# Mutating a nanobody against a TFIIB-type zinc ribbon-containing protein

The binder covers a patch of this TFIIB-type zinc ribbon-containing protein that combines a strand near the C-terminus, neighbouring aromatic and charged side chains, and a cysteine-bearing loop. All structures and binding outcomes here come from prediction, and none has been measured.

Target sequence: MGNKKSGDDGELEVCKLVDCPNCGKELMLLPPNYPLYDIQCTGCSFRAQVKTNNSKPKTVVFGAGWQIMDKVLKSGFMVPSLFLNFKWEEKGVEKQEIRFYPFVPKKNLHKYKLSETARRANYWMFRYIGMDTLPYFEVYKK

Starting nanobody: DVQLQESGGGLVQAGGSLRLSCAASGSTGRLPNMGWWRQAPGKEREFVARIFFGDRTFLADSVKGRFTISIDSAENTLALQMNRLKPEDTAVYYCFAKLGRDYWGQGTQVTVSS

Predicted structure:
Amino acid sequence: MGNKKSGDDGELEVCKLVDCPNCGKELMLLPPNYPLYDIQCTGCSFRAQVKTNNSKPKTVVFGAGWQIMDKVLKSGFMVPSLFLNFKWEEKGVEKQEIRFYPFVPKKNLHKYKLSETARRANYWMFRYIGMDTLPYFEVYKK
Amino acid sequence: DVQLQESGGGLVQAGGSLRLSCAASGSTGRLPNMGWWRQAPGKEREFVARIFFGDRTFLADSVKGRFTISIDSAENTLALQMNRLKPEDTAVYYCFAKLGRDYWGQGTQVTVSS
């Protein structure tokens, strides 16, 4: 399970390293527990989710609870734009790649149920799948 | 690292057209910030055009209405369509990309004769 402190660090990191994809101005954190989105632009209406993985770029990335996403889809809103922040190490050298997905199709969301032994048994989650096949912008590389 | 290679420069008479291309390699995805700058002999390099996240375009006032910037994001191939060329457009044109740091091509010469 993700650590809230670790997630906040990754979200702030994206804000510091990447300018708004819509207008080029600075990004900032949304309040904790703000629904659906993690960051917003200081100069326009752009908002996005951030997922940070301590790994090389992957095609499958854990998402969040399905309930909120289900409400988004039923209300006619699009799946939020997404930053994937990959951080790893090769031969003692820190590596990082941030990918921006302006559009995430519903078919790339894989709904699954937490196991009965998990802390949130019978709770629906989702993960992002097939992310290497989606168009994305490489917005940061270290 | 990102590598940029321009092509399409050359000699053209005033009023003519040229299309510059820039092929980008070395990135894992689409480049979010690409553009064109130019440098005439004895002058500072100046902004010409930029395309931001494959969508929003920005053009210098001196080329607005005459030049069009576009990108094939699937191929990371940037283009500059230059119409109604003037002798003042004579310069070396550089492809530019920003991805954490700045990347520049080698430049391609455009010469517009009167």

Numbering runs sequentially along each chain rather than by an antibody scheme. Initially, CDR1 lies along target Pro135 to Lys141, CDR2 reaches the loop around target Pro21, and CDR3 meets the strand's far end. Each mutant is built on and compared with the current lead, at first the starting nanobody.

## 1. G26P+T28I

In CDR1, the Gly26 backbone hydrogen-bonds to target Lys141, and Thr28 to target Glu97, Tyr136 and Glu138. Replacing both is predicted to be severely damaging. No reliable pose emerges. Isoleucine lacks threonine's hydroxyl and proline restricts the backbone, so either could be responsible.

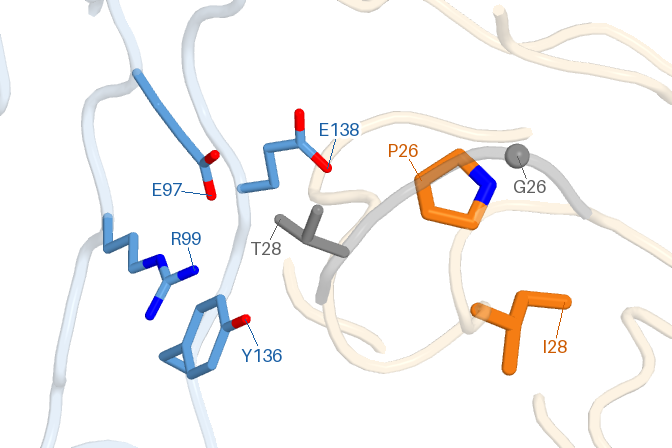
G26P+T28I is overlaid on the earlier pose near target Glu97, Tyr136 and Glu138, with old side chains gray, new ones orange and target residues blue. Throughout, dashed lines are the polar contacts of just the one model drawn; a bond that most other predictions lack is treated as absent in the text.

## 2. S27H+R56T

CDR1 Ser27 only grazes target Glu138, while CDR2 Arg56 hydrogen-bonds to the backbone of target Asn22. This pair is predicted to be highly damaging, leaving the binder's placement uncertain. Threonine may be too short to reach the target loop, though histidine could also contribute.

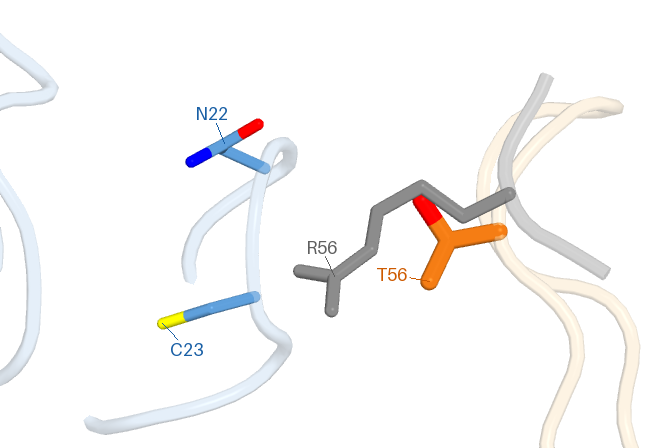
R56T is shown beside target Asn22 and Cys23.

## 3. S27R+R30F+R56Y

Binder Ser27 and Arg56 change again, joined by CDR1 Arg30, which rests against target Pro135, Tyr136 and Phe137 and pairs its backbone with Tyr136 and Glu138. The prediction is again severely damaging, with no dependable complex. Losing Arg56 is a plausible cause shared with mutant 2, but so is losing Ser27.

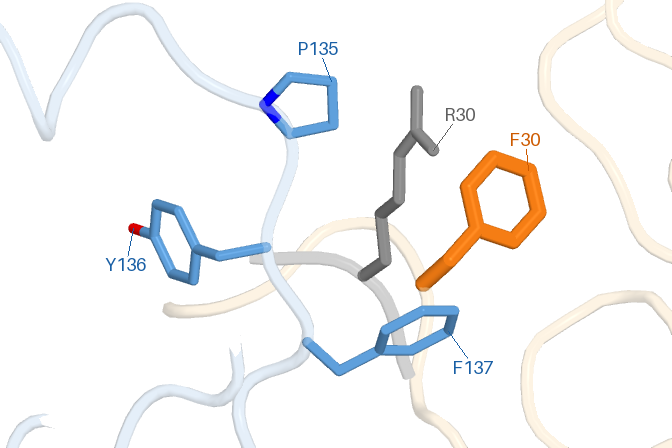
R30F is overlaid on the earlier pose beside target Pro135, Tyr136 and Phe137.

## 4. F53M+D102P

CDR2 Phe53 sits against target Pro21, Phe100, Phe137 and Val139, whereas CDR3 Asp102 has no lasting contact. The mutant is predicted to be advantageous and becomes the current lead.

Met53 keeps these partners except Val139, and binder Thr28 gains a hydrogen bond to target Tyr136. Flexible methionine may fit this hydrophobic patch more comfortably, or the new proline, still without steady contact, may stiffen CDR3.

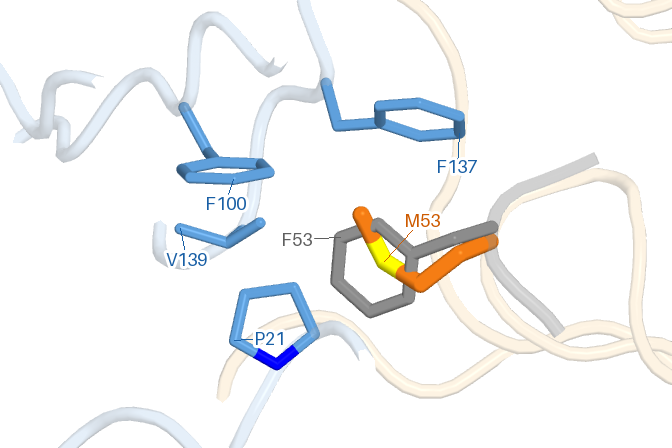
F53M is shown among target Pro21, Phe100, Phe137 and Val139.

## 5. T28S+G29R+G100I

Binder Thr28 bonds to target Glu97, Tyr136 and Glu138. Its neighbour Gly29 brushes the latter two, and CDR3 Gly100 brushes target Val139 and Tyr140. Together the mutations are predicted to be strongly damaging. No clear pose remains, perhaps because bulky replacements for the glycines crowd the target strand.

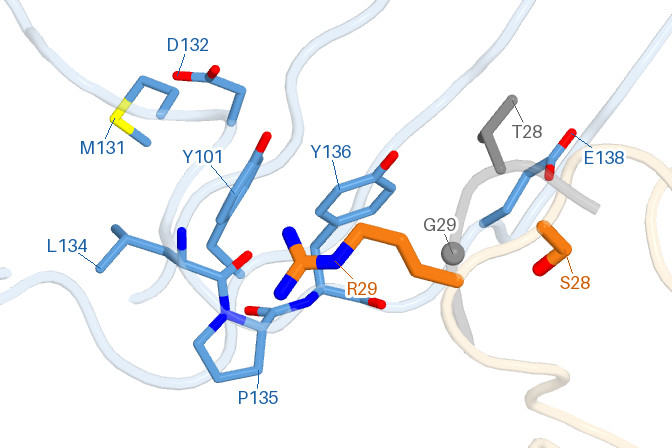
T28S+G29R is overlaid on the earlier pose near target Pro135, Tyr136 and Glu138.

## 6. L31I+P32N+G54L

CDR1 Leu31 and CDR2 Gly54 lightly touch target Phe137, and CDR1 Pro32 leans on target Val139. Predicted to be advantageous, this combination is carried forward.

Asn32 hydrogen-bonds to the backbone of target Pro21 and nestles against Pro21 and Phe137, while Ile31 and Leu54 contribute little direct contact. Binder Phe52 gains target Asn22 and Cys23, and binder Lys98 forms a salt bridge with target Asp19. Some packing against target Tyr136 and Val139 is lost. A closer hold on the cysteine-bearing loop, possibly through asparagine's amide, seems to outweigh that loss.

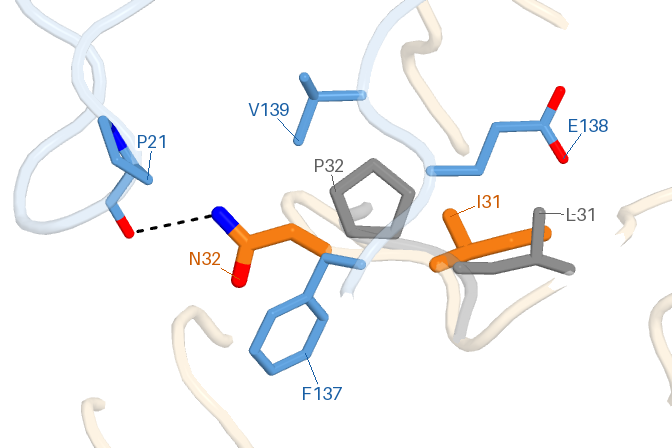
L31I+P32N is shown with target Pro21, Phe137, Glu138 and Val139.

## 7. R30K+F52I+L54D

Binder Arg30 pairs with the target backbone at Tyr136 and Glu138. In CDR2, Phe52 spans target Pro21 to Gly24, and Leu54 has no stable partner. The predicted effect is very damaging.

Ile52 reaches only Pro21, Lys30 loses the Tyr136 bond, and binder Asn32 loses its bond to Pro21. Asp54 brings a charge against target Phe137. Reduced loop coverage and a poorly matched carboxylate are both likely costs.

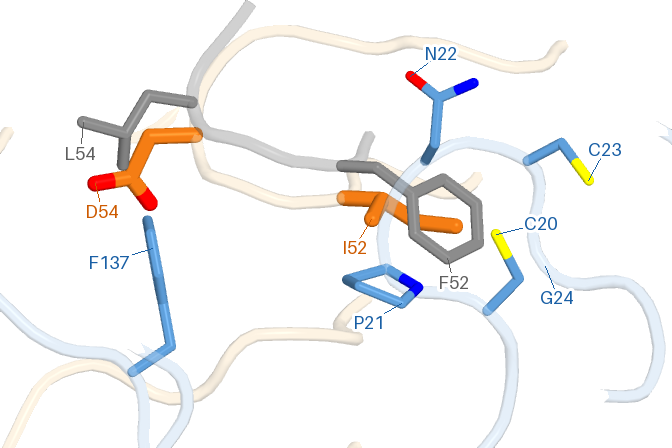
F52I+L54D is shown with target Cys20 to Gly24 and Phe137.

## 8. G26F+L99V+G100E

Binder Gly26 bonds to target Lys141. In CDR3, Leu99 contacts target Glu138, Tyr140 and Lys141, and Gly100 now shares a backbone hydrogen bond with target Val139. This mutant is predicted to be severely damaging and cannot be placed reliably. Added side chains at the glycines may obstruct close backbone approach.

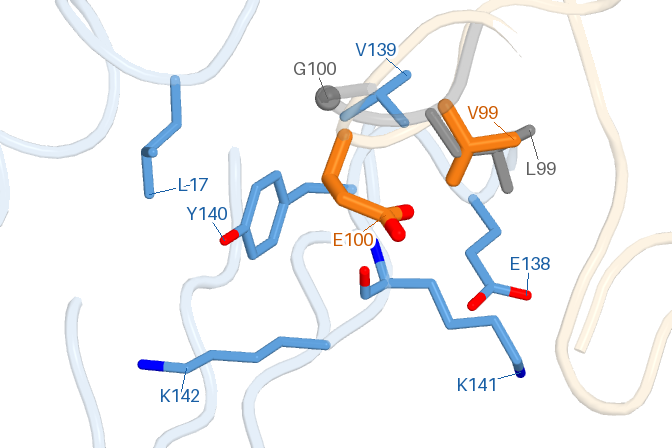
L99V+G100E is overlaid on the earlier pose near target Leu17 and Glu138 to Lys142.

## 9. N32P+M53F+L54P

Binder Asn32 and Met53, both touching target Pro21 and Phe137, revert to their starting identities, while the unengaged Leu54 becomes proline. The set is predicted to be highly damaging, with no trustworthy pose. The starting design accommodates Pro32 and Phe53, which suggests that Pro54 distorts CDR2, although its effect is not isolated.

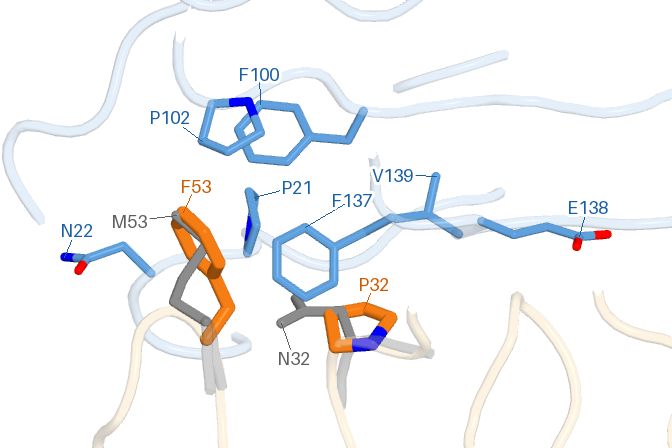
N32P+M53F is shown near target Pro21, Phe100, Phe137 and Val139.

## 10. R30M+F58M+L99I

Besides its backbone pairing, binder Arg30 touches target Phe137. CDR2 Phe58 rests on target Cys23, and CDR3 Leu99 on target Glu138, Tyr140 and Lys141. These mutations are predicted to be advantageous and enter the current lead.

Met30 preserves the pairing and covers target Pro135, Tyr136 and Phe137. Ile99 trades Lys141 for target Val139, Met58 only skims Cys23, and binder Thr28 adds packing against Glu138. Uncharged methionine plausibly suits this run of rings better than arginine, but the gain belongs to the trio.

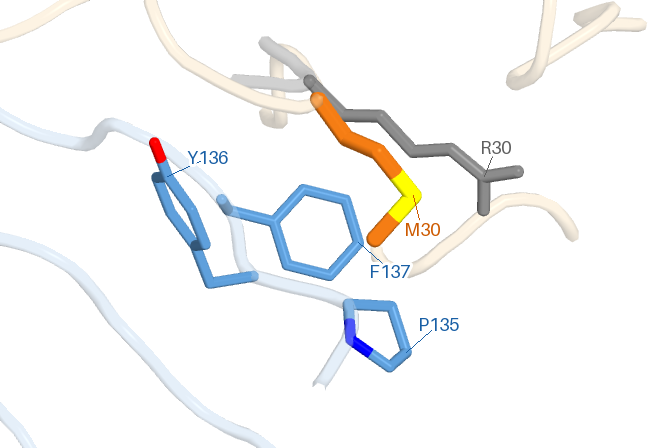
R30M is shown against target Pro135, Tyr136 and Phe137.

## 11. L54I+I99F+G100I

Binder Leu54 now touches target Phe137, Ile99 lies along target Glu138 to Tyr140, and Gly100 bonds to target Val139. Changing all three is predicted to be strongly damaging. The pose becomes uncertain, possibly because the enlarged CDR3 side chains cannot fit beside the strand.

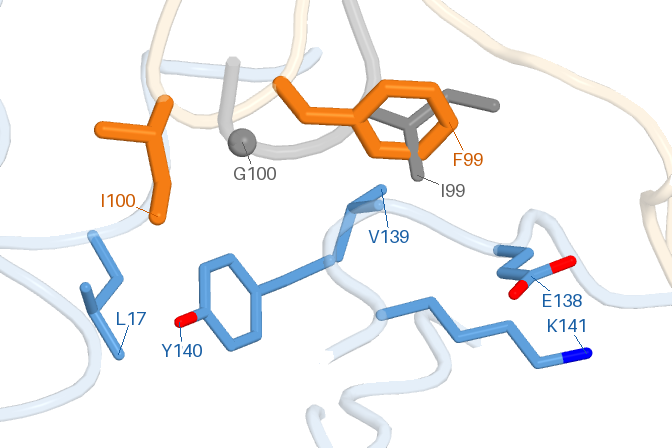
I99F+G100I is shown with target Leu17 and Glu138 to Lys141.

## 12. G26L+I31Y

In CDR1, Gly26 bonds through its backbone to target Lys141, and Ile31 grazes target Phe137. The pair is predicted to be damaging, though less so than mutant 11.

Leu26 loses the bond, and Tyr31 makes only glancing contact. Binder Thr28 and Ile99 lose packing against target Glu138, and Thr28 also against target Glu97, suggesting a looser fit along the strand.

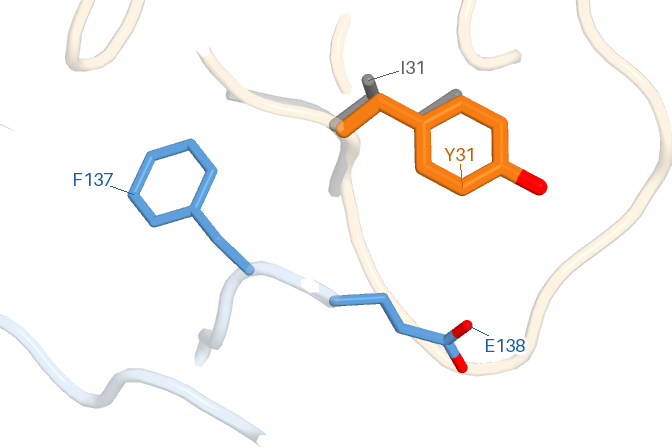
I31Y is shown beside target Phe137 and Glu138.

## 13. M30R+F52W+I99L

Binder Met30 and Ile99, which together cover target Pro135 to Tyr140, revert, while Phe52 on the Pro21 to Gly24 target loop grows to tryptophan. The result is predicted to be severely damaging.

Arg30 gives up Pro135 and Tyr136, whereas Leu99 keeps isoleucine's partners. Trp52 hydrogen-bonds to the backbone of target Asn22 but leaves the rest of the loop, and binder Asn32 loses its Pro21 bond. The added bonding apparently cannot repay the lost coverage.

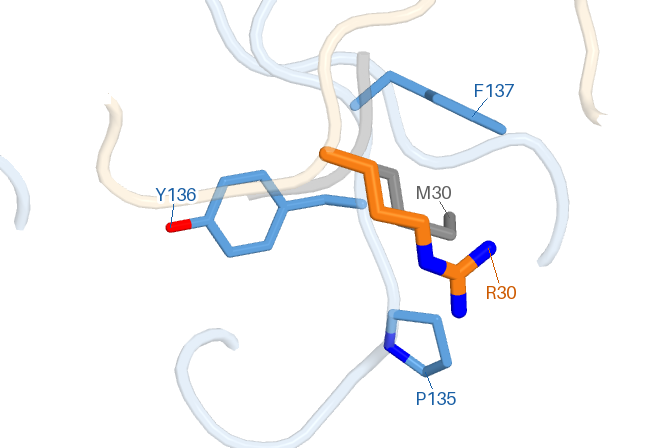
M30R is shown against target Pro135, Tyr136 and Phe137.

## 14. N33P+K98L

CDR1 Asn33 lightly touches target Asp19, the salt-bridge partner of CDR3 Lys98. This mutant is predicted to be very damaging. Neither new residue holds a contact, and binder Thr28 loses packing against target Glu97 and Glu138. The missing charge pair is a likely cause, though proline may also bend CDR1.

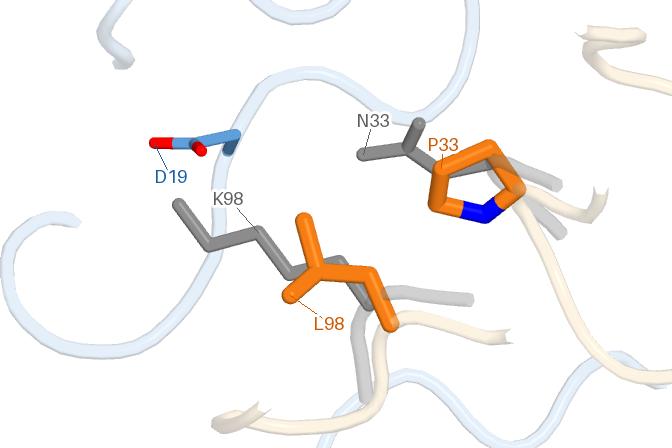
N33P+K98L is shown near target Asp19.

## 15. I31L+R56N+G100L

Binder Ile31 skims target Phe137, Arg56 bonds to both backbone and side chain of target Asn22, and Gly100 pairs with target Val139. The combination is predicted to be highly damaging and yields no credible pose. Asparagine's shorter reach or leucine's bulk at position 100 could explain it.

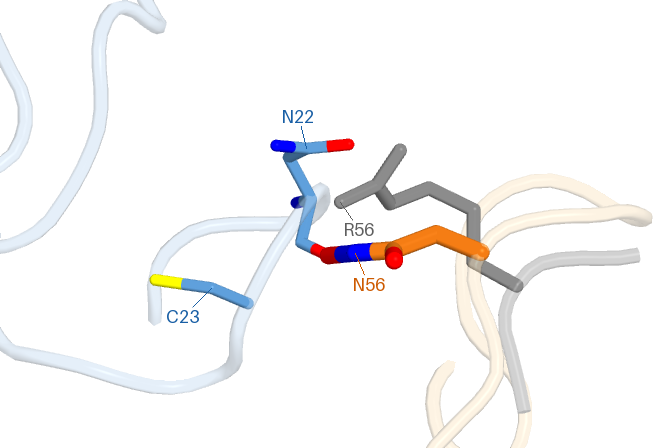
R56N is shown beside target Asn22 and Cys23.

## The resulting design

Mutant 10 is the overall best, carrying R30M+L31I+P32N+F53M+G54L+F58M+L99I+D102P. It is predicted to be far better than the start, with a confidently modelled interface.

Final sequence: DVQLQESGGGLVQAGGSLRLSCAASGSTGMINNMGWWRQAPGKEREFVARIFMLDRTMLADSVKGRFTISIDSAENTLALQMNRLKPEDTAVYYCFAKIGRPYWGQGTQVTVSS

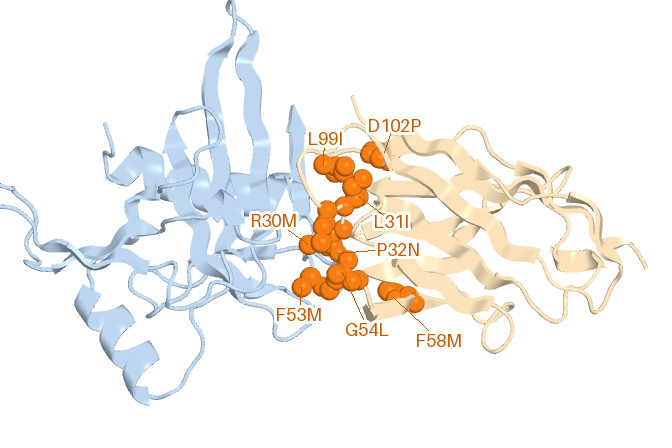
The whole final complex shows the target in pale blue and the binder in pale orange, with side chains that differ from the start as orange spheres.

## What this target wants

The predictions favor a binder that holds both the strand and the cysteine-bearing loop. Because mutations always come in groups, preferences at single positions remain inferences.

Along the strand, binder Gly26, Thr28, Met30 and Gly100 supply backbone hydrogen bonds. The small hydroxyl-bearing Ser27 and Thr28 suit target Glu138, with Thr28 also reaching target Glu97 and Tyr136. Nonpolar side chains at binder positions 30, 53, 54 and 99 cover the surface around target Phe137 and Val139.

At the loop, the favored binder offers an amide at 32 for the target Pro21 backbone, a phenyl ring at 52 across Pro21 to Gly24, a long hydrogen-bond donor at 56 for Asn22, and a positive charge at 98 for Asp19.

The predictions argue against replacing binder Gly26, Thr28, Arg56 or Gly100, resizing Phe52, neutralizing Lys98, or putting aspartate or proline at position 54.